User: My target is a HicA family toxin from a type II toxin-antitoxin system in Ignavibacteriota, possibly just one domain: MSHRLSNVSLQVLRKYLQQCGCEYQRAKGGHEKWVKDGFTRPIVLQSHIDPVPERIVKQCLSLLGVSRKEFERALEEL

My starting binder is an antibody Fv: VH: QVQLVQSGGGVVQPRRSLRLSCAASGFKFSHKYMHWVRQAPGKGLEWVAVISDDGSSTYYADSVKGRFTVSRDNSKNTLYLQMNSLRAEDTSVYYCARQWVDVDSGRKVSIFLDTWGQGTLVTVSS VL: QPVLTQPPSASGSPGQRVTISCSGSSSNIGSNSVNWYQQLPGTAPKLLIYSNNKRPSGVPDRFSGSKSGTSASLAISGLQSEDEAVYYCAALDSSLNDRIVFGGGTKLTVL

The two are predicted to dock like this:
Amino acid sequence: MSHRLSNVSLQVLRKYLQQCGCEYQRAKGGHEKWVKDGFTRPIVLQSHIDPVPERIVKQCLSLLGVSRKEFERALEEL
Amino acid sequence: QVQLVQSGGGVVQPRRSLRLSCAASGFKFSHKYMHWVRQAPGKGLEWVAVISDDGSSTYYADSVKGRFTVSRDNSKNTLYLQMNSLRAEDTSVYYCARQWVDVDSGRKVSIFLDTWGQGTLVTVSS
Amino acid sequence: QPVLTQPPSASGSPGQRVTISCSGSSSNIGSNSVNWYQQLPGTAPKLLIYSNNKRPSGVPDRFSGSKSGTSASLAISGLQSEDEAVYYCAALDSSLNDRIVFGGGTKLTVL
Repeated sequence: MSHRLSNVSLQVLRKYLQQCGCEYQRAKGGHEKWVKDGFTRPIVLQSHIDPVPERIVKQCLSLLGVSRKEFERALEEL
Repeated sequence: QVQLVQSGGGVVQPRRSLRLSCAASGFKFSHKYMHWVRQAPGKGLEWVAVISDDGSSTYYADSVKGRFTVSRDNSKNTLYLQMNSLRAEDTSVYYCARQWVDVDSGRKVSIFLDTWGQGTLVTVSS
Repeated sequence: QPVLTQPPSASGSPGQRVTISCSGSSSNIGSNSVNWYQQLPGTAPKLLIYSNNKRPSGVPDRFSGSKSGTSASLAISGLQSEDEAVYYCAALDSSLNDRIVFGGGTKLTVL
């Protein structure tokens, strides 16, 4: 019950994105991109910001089509 | 089952051109960054170029910048290296290699070359 | 000219332990993971160690890697004749837009 969208670590989010079938891409300026077939735009993370801002986590879930409940359950297994 | 099979090498005169090919199988080629690495006879490995998964970004070693062009055709699962204005010092075995990412390696992701082609010899000789 | 520094050669007798050093800087080994490649005579390089100390499937556990500061080390225990190869260290270099840099290679001879 300690998992909240405002406290998701960068490493945990990366693992989740990879499990969902997203692929890592390098980007300039300390950024990284995560892409998947069907995304309207890439997920962009700043590789030096940890934990991930809540708005970015919400964007990831929206693009993936994953509910907050599904995500919180998945985090308990990471 | 993951394979990179290379072709297109040979002997060419200086200032001529040559195109190398690297055919990929056993993985989602269109999802992976790809690299070229070369090795002059009796020498060590030298990184040459990288291309992003969709081909939109490319980077080159200073020694080849402006002369070499890396490209890909994702519909054919094939990576290319166009080598123009060839010089004697370009004589090398050229390897294509697939980039892999380890996300479980600490604060930064870890990037390495997990699969290599068999190599293609290019000899630039007058 | 290689960015990372390795001894040009190393040797050991069968069954012994040998180490191969790799020295870099804060922009490569100090900031990024180290990988090791094995090149057997007449063949392409093969990934041996990634992410400093991890082994791909099929690489025996007698190969191990470590990193401290701006230096890395490959250790081979229980040395066997088939370990005779050239070993390269590699890392991304942040000062070079994260391009891959290699060591000059260490030729390992099994006596």

Where is the site?

Expert: It spans a helical patch (Gln11, Arg14, Gln18), strands including Glu23 to Arg26 and Trp34, and loop residues such as Asp37. Target residues have no prefix; H: and L: mark the antibody's heavy and light chains, each numbered sequentially. All structures and outcomes here are predictions, which experiments might contradict. Each design is compared with the template, the best one so far.

User: In CDR-H3, H:Asp104 hydrogen-bonds to Gln11 and forms a salt bridge with Lys15. Is H:D104L predicted to bind less or more avidly?

Expert: Less avidly, by prediction, with no reliable pose. Leucine can make neither polar contact, which probably explains it.

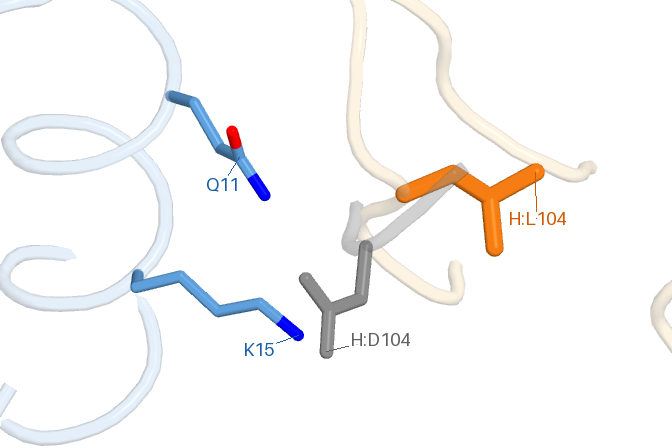
H:D104L by Gln11 and Lys15, with the old side chain gray, the new orange and target residues blue. The close-ups each come from a single predicted structure, whose polar contacts are dashed; the text follows the consensus of the predictions, so the two can differ.

User: L:Leu92, in CDR-L3, only grazes Arg26. Is L:L92P expected to bind less well?

Expert: No, comparable binding is expected. Proline makes no lasting contact, but there seems little to lose. The template stays.

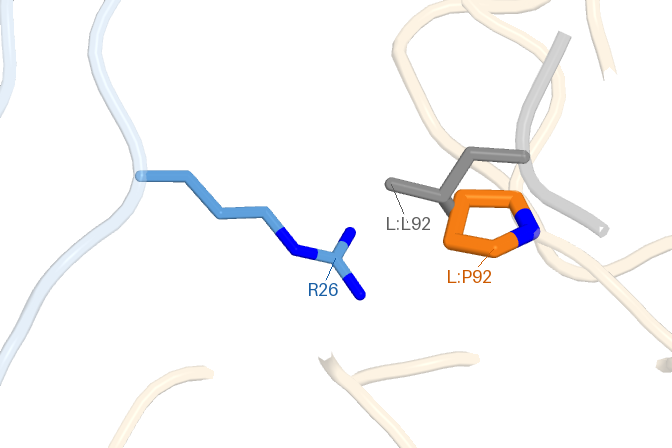
L:L92P near Arg26.

User: In CDR-H1, H:Tyr33 rests against Gln25 and hydrogen-bonds to the Arg26 backbone. Does H:Y33F outperform the template?

Expert: No, it is predicted to underperform, and its placement is uncertain. Phenylalanine lacks the hydroxyl, which this template may depend on.

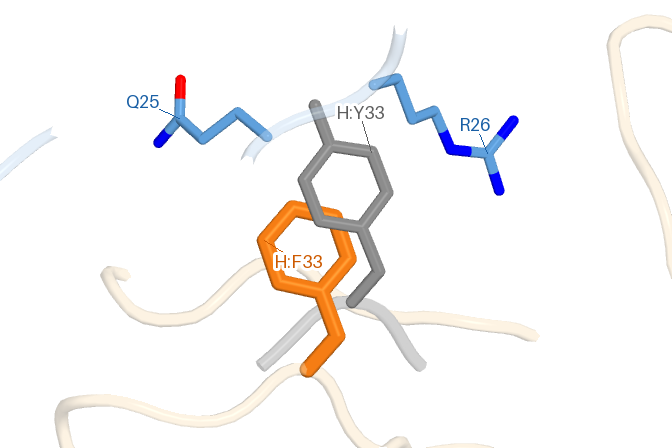
H:Y33F beside Gln25 and Arg26.

User: H:Ser30, in the same loop, has no stable contact. Is H:S30Y predicted to bind more strongly?

Expert: Yes, and it becomes the template. Tyrosine lies against Asp37 and hydrogen-bonds to it, apparently spanning a gap too wide for serine.

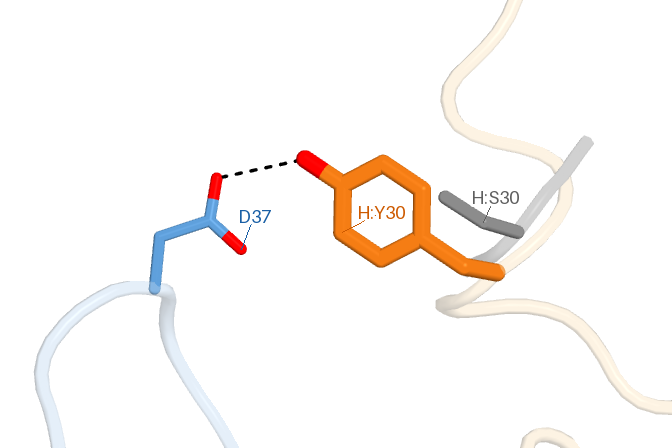
H:S30Y beside Asp37.

User: In CDR-H3, H:Val103 nestles among Arg14, Lys15, Gln18 and Trp34, while H:Gly106 brushes Gln11 and Arg14. Rank H:V103D/G106E against the template.

Expert: The template is predicted to bind far more strongly; the variant finds no convincing pose. Despite the basic neighbors, burying a charge near Trp34 may be costly, or glutamate may not fit in glycine's place. Neither mutation can be singled out.

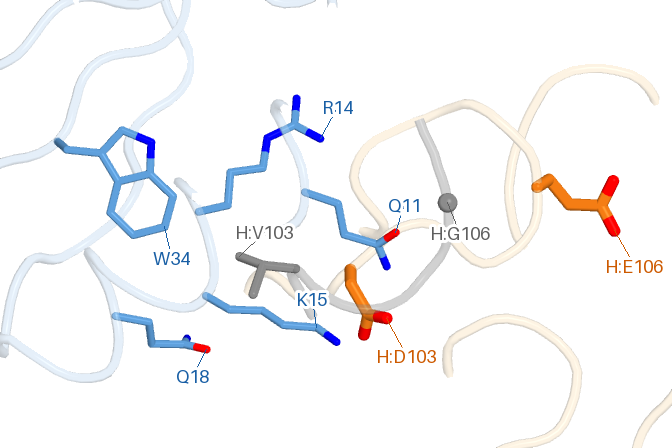
H:V103D/G106E laid onto the template's pose, with Gln11, Arg14, Lys15, Gln18 and Trp34.

User: H:Asp104 still engages Gln11 and Lys15. Is H:D104Y modelled as a less or more avid binder?

Expert: Much less avid in the model, with no dependable pose. Like leucine, tyrosine is bulkier and uncharged, suggesting that a small acid suits the spot beside Lys15.

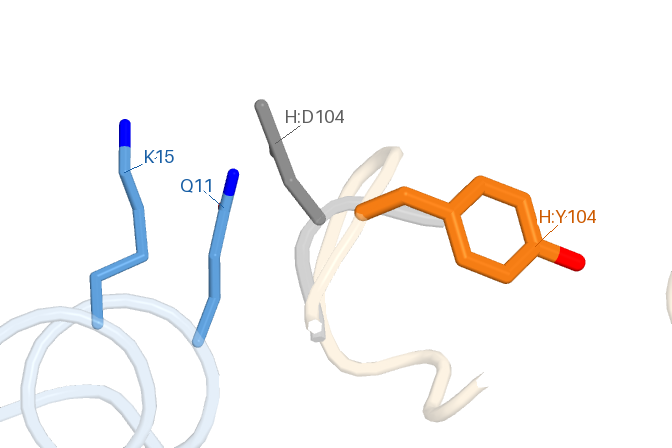
H:D104Y near Gln11 and Lys15.

User: H:Tyr33 contacts Gln25 and Arg26, and H:Val101 in CDR-H3 leans on Tyr24. Should we expect H:Y33F/V101N to bind less well?

Expert: No, better binding is expected, and both mutations enter the template. H:Phe33 lies against Gln25 and Arg26, while H:Asn101 still touches Tyr24 and hydrogen-bonds to its backbone.

Backbone hydrogen bonds also appear from H:His31 to Gln25 and H:Gly106 to Gln11. H:Val103 trades Arg14 and Lys15 for Tyr24, and H:Asp104 loses its bond to Gln11. Asparagine may compensate for the missing hydroxyl, but it is never tested alone, and H:Tyr30 is also new since the earlier H:Y33F design.

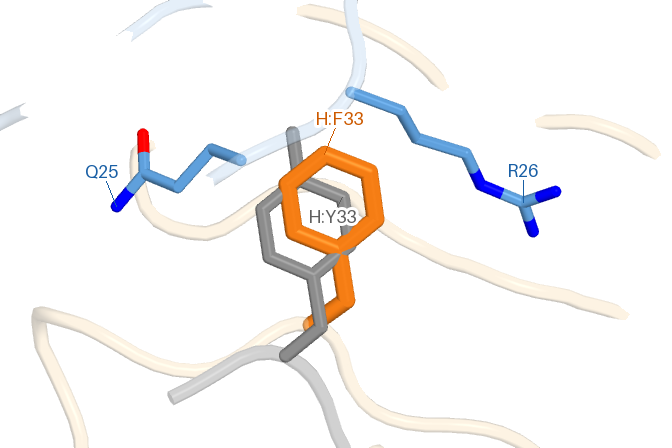
H:Y33F with Gln25 and Arg26.

User: H:Gln99, in CDR-H3, hardly reaches Arg26. Does H:Q99E outperform the template?

Expert: Yes, in the predictions, so it is carried forward. Glutamate forms a salt bridge with Arg26, and adding charge with almost the same shape is the likely benefit. H:Gly106 gains a backbone hydrogen bond to Arg14, while H:Asn101 loses its bond to Tyr24.

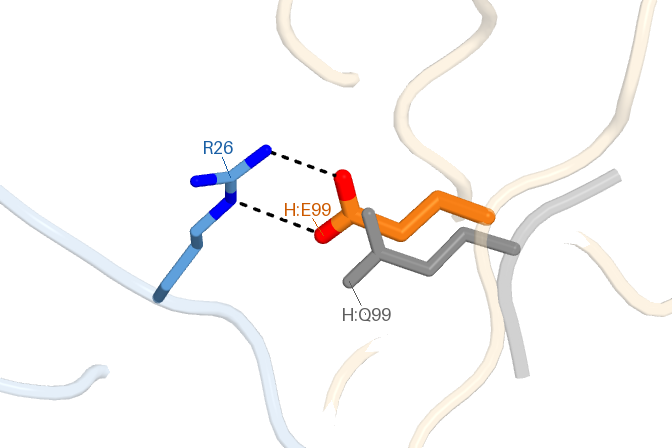
H:Q99E beside Arg26.

User: In CDR-H1, H:His31 hydrogen-bonds to Glu23, Asp37 and Gln25 and touches Val35; H:Lys32 forms a salt bridge with Glu23. Is H:H31Y/K32H predicted to bind more strongly?

Expert: No, it is predicted to bind far more weakly. Tyrosine keeps most contacts, but the hydrogen bond and salt bridge to Glu23 both disappear. So do H:Tyr30's packing against Asp37 and H:Gly106's bond to Arg14. Leaving Glu23 without polar partners is a plausible cause, though the mutations are not tested separately.

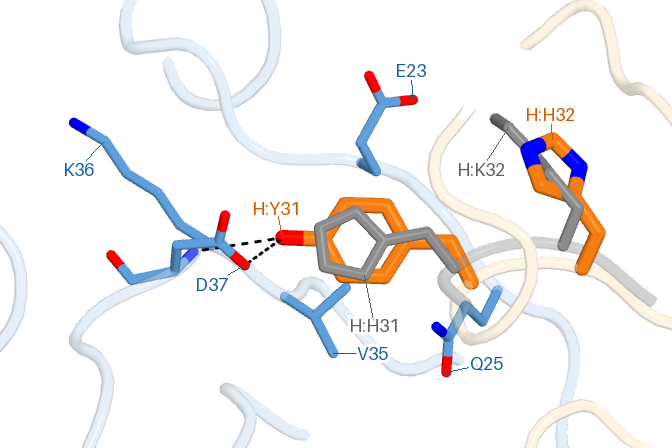
H:H31Y/K32H with Glu23, Gln25, Val35, Lys36 and Asp37.

User: H:Trp100, in CDR-H3, makes no consistent contact. Which is computed to bind more strongly, H:W100Y or the template?

Expert: Neither; their predicted binding looks equivalent, and tryptophan stays. Tyrosine does not engage the target either, so the aromatic swap probably matters little.

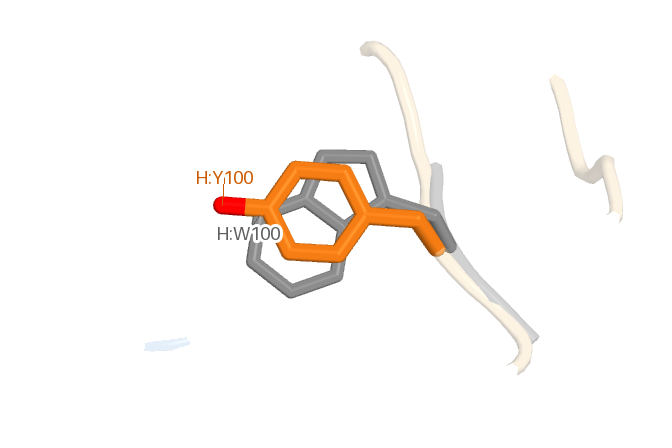
H:W100Y, with no target residue close enough to draw.

User: H:Glu99 pairs with Arg26. Is H:E99A predicted to bind less or more avidly?

Expert: Far less avidly, the model suggests, and no clear pose emerges. Alanine gives up the charge, but glutamine also lacks it and supports a pose, so the lost length may matter too.

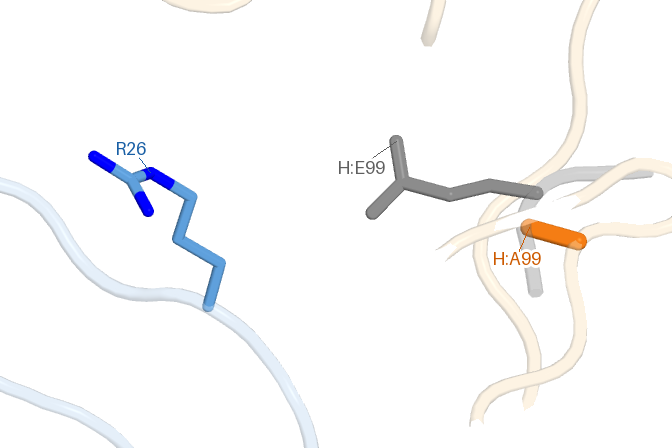
H:E99A near Arg26.

User: H:Val103 now sits against Tyr24 and Trp34. Is H:V103I expected to bind less well than the template?

Expert: No, similar binding is expected, so valine remains. Isoleucine keeps both contacts, reaches Arg14 and Gln18, and makes a backbone hydrogen bond to Gln11. Either branched hydrophobe seems to fit; why the extra contacts bring no gain is unclear.

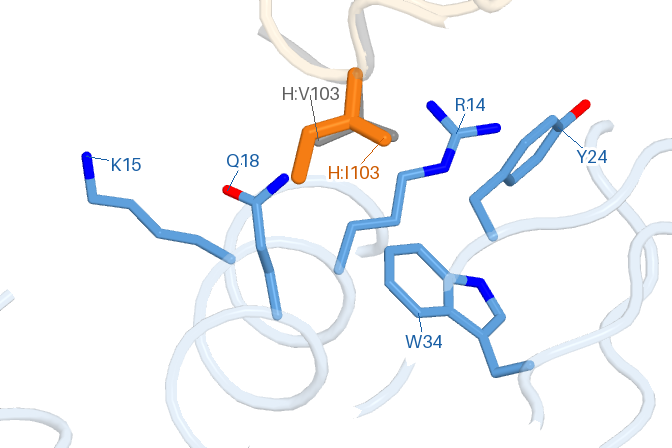
H:V103I among Arg14, Lys15, Gln18, Tyr24 and Trp34.

User: H:Gly106 hydrogen-bonds through its backbone to Arg14. Does H:G106A outperform the template?

Expert: No, it is predicted to underperform badly. Alanine loses that bond and merely skims Gln11, and H:Tyr30 no longer rests on Asp37. The loop may need a backbone shape or close approach that only glycine allows.

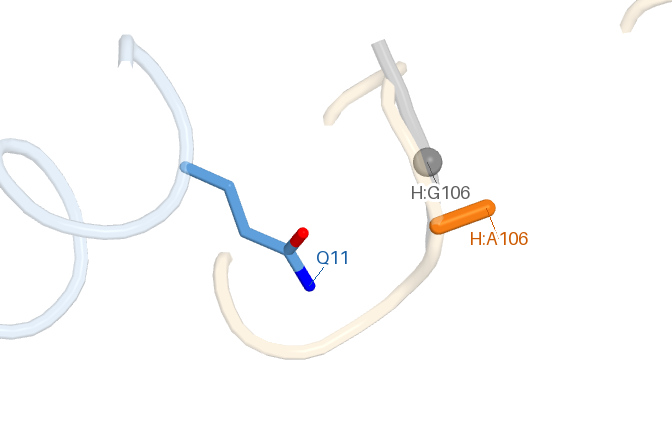
H:G106A near Gln11.

User: And at H:Glu99, with its salt bridge to Arg26, is H:E99D predicted to bind more strongly?

Expert: No, it is modelled as binding far more weakly, with no trustworthy pose. Aspartate keeps the charge but is one carbon shorter, so, as with alanine, reach seems to matter.

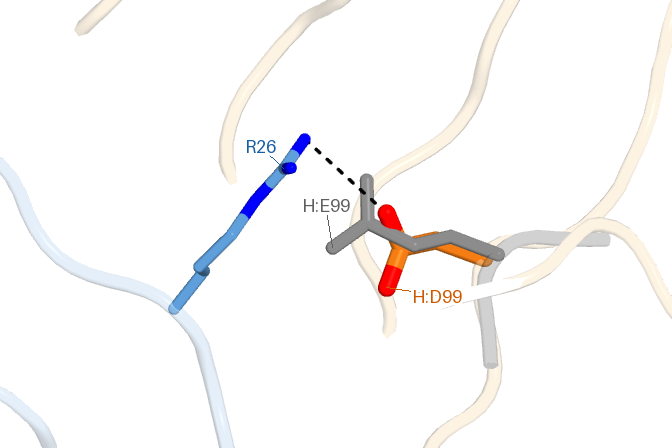
H:E99D near Arg26.

User: H:Gly106 bonds to Arg14, and H:Ile111, also in CDR-H3, lightly touches Tyr24 and Arg26. Rank H:G106Q/I111T against the template.

Expert: The template is computed to bind much more strongly. Glutamine only grazes Gln11 and Arg14, and threonine only Arg26, although H:Glu99 gains packing against Arg26. The lost backbone bond echoes H:G106A and points to the missing glycine, but threonine may contribute.

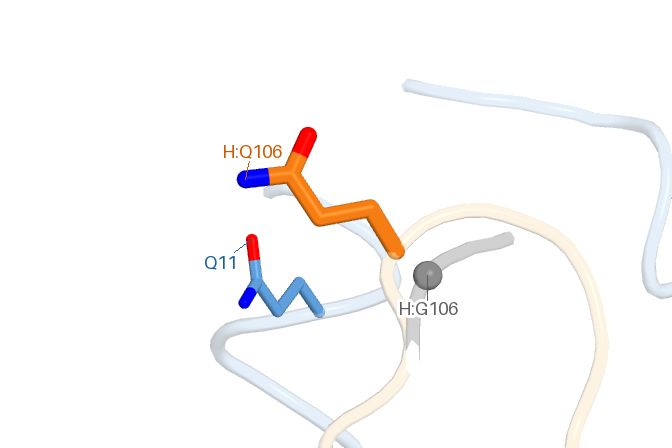
H:G106Q near Gln11.

User: H:Val50, in CDR-H2, makes marginal contact with Arg26. Is H:V50A expected to bind less or more avidly?

Expert: About equally avidly, by prediction, so the template is unchanged. Alanine has no persistent contact, suggesting that valine adds little to the interface.

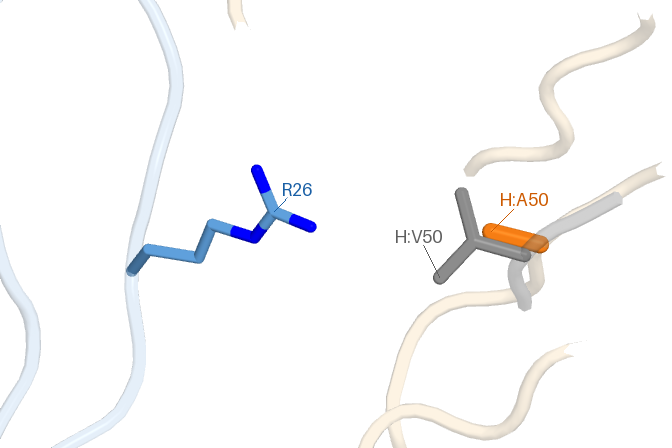
H:V50A near Arg26.

User: Which design is best overall?

Expert: H:S30Y/Y33F/Q99E/V101N, predicted to bind far better than the start, with moderate confidence in its interface: VH: QVQLVQSGGGVVQPRRSLRLSCAASGFKFYHKFMHWVRQAPGKGLEWVAVISDDGSSTYYADSVKGRFTVSRDNSKNTLYLQMNSLRAEDTSVYYCAREWNDVDSGRKVSIFLDTWGQGTLVTVSS VL: QPVLTQPPSASGSPGQRVTISCSGSSSNIGSNSVNWYQQLPGTAPKLLIYSNNKRPSGVPDRFSGSKSGTSASLAISGLQSEDEAVYYCAALDSSLNDRIVFGGGTKLTVL

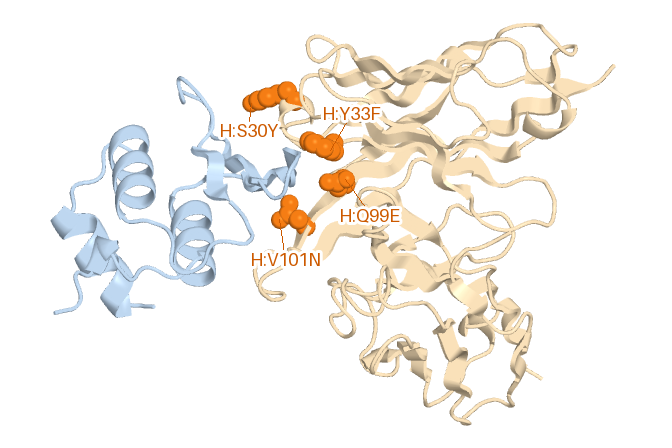
The final complex, target pale blue and binder pale orange, with side chains that differ from the start as orange spheres.

User: What does this target want from a binder?

Expert: The predictions favor matched charges and hydrogen bonds along the strand from Glu23 to Arg26. Arg26 suits an acid with glutamate's reach at H:99. Glu23 pairs with H:Lys32 and H:His31, and Asp37 with H:Lys28, H:His31 and the long, hydroxyl-bearing H:Tyr30. Gln25 meets H:Asp53 and an aromatic ring at H:33, where phenylalanine is favored only in the design that also has H:Tyr30 and H:Asn101.

Tyr24 and Trp34 suit a branched hydrophobe at H:103, with H:Asn101 and H:Val109 also against Tyr24. Arg14 takes backbone hydrogen bonds from H:Gly106 and H:Arg107.

The predictions argue against shortening H:Glu99, giving H:Gly106 a side chain, replacing H:His31 and H:Lys32 together, or putting acids at both H:103 and H:106. Bulky neutral residues at H:104 also fare poorly in earlier templates, although its aspartate is not among the final contacts. The swaps at L:92, H:50 and H:100, on the margins of the interface, make little predicted difference.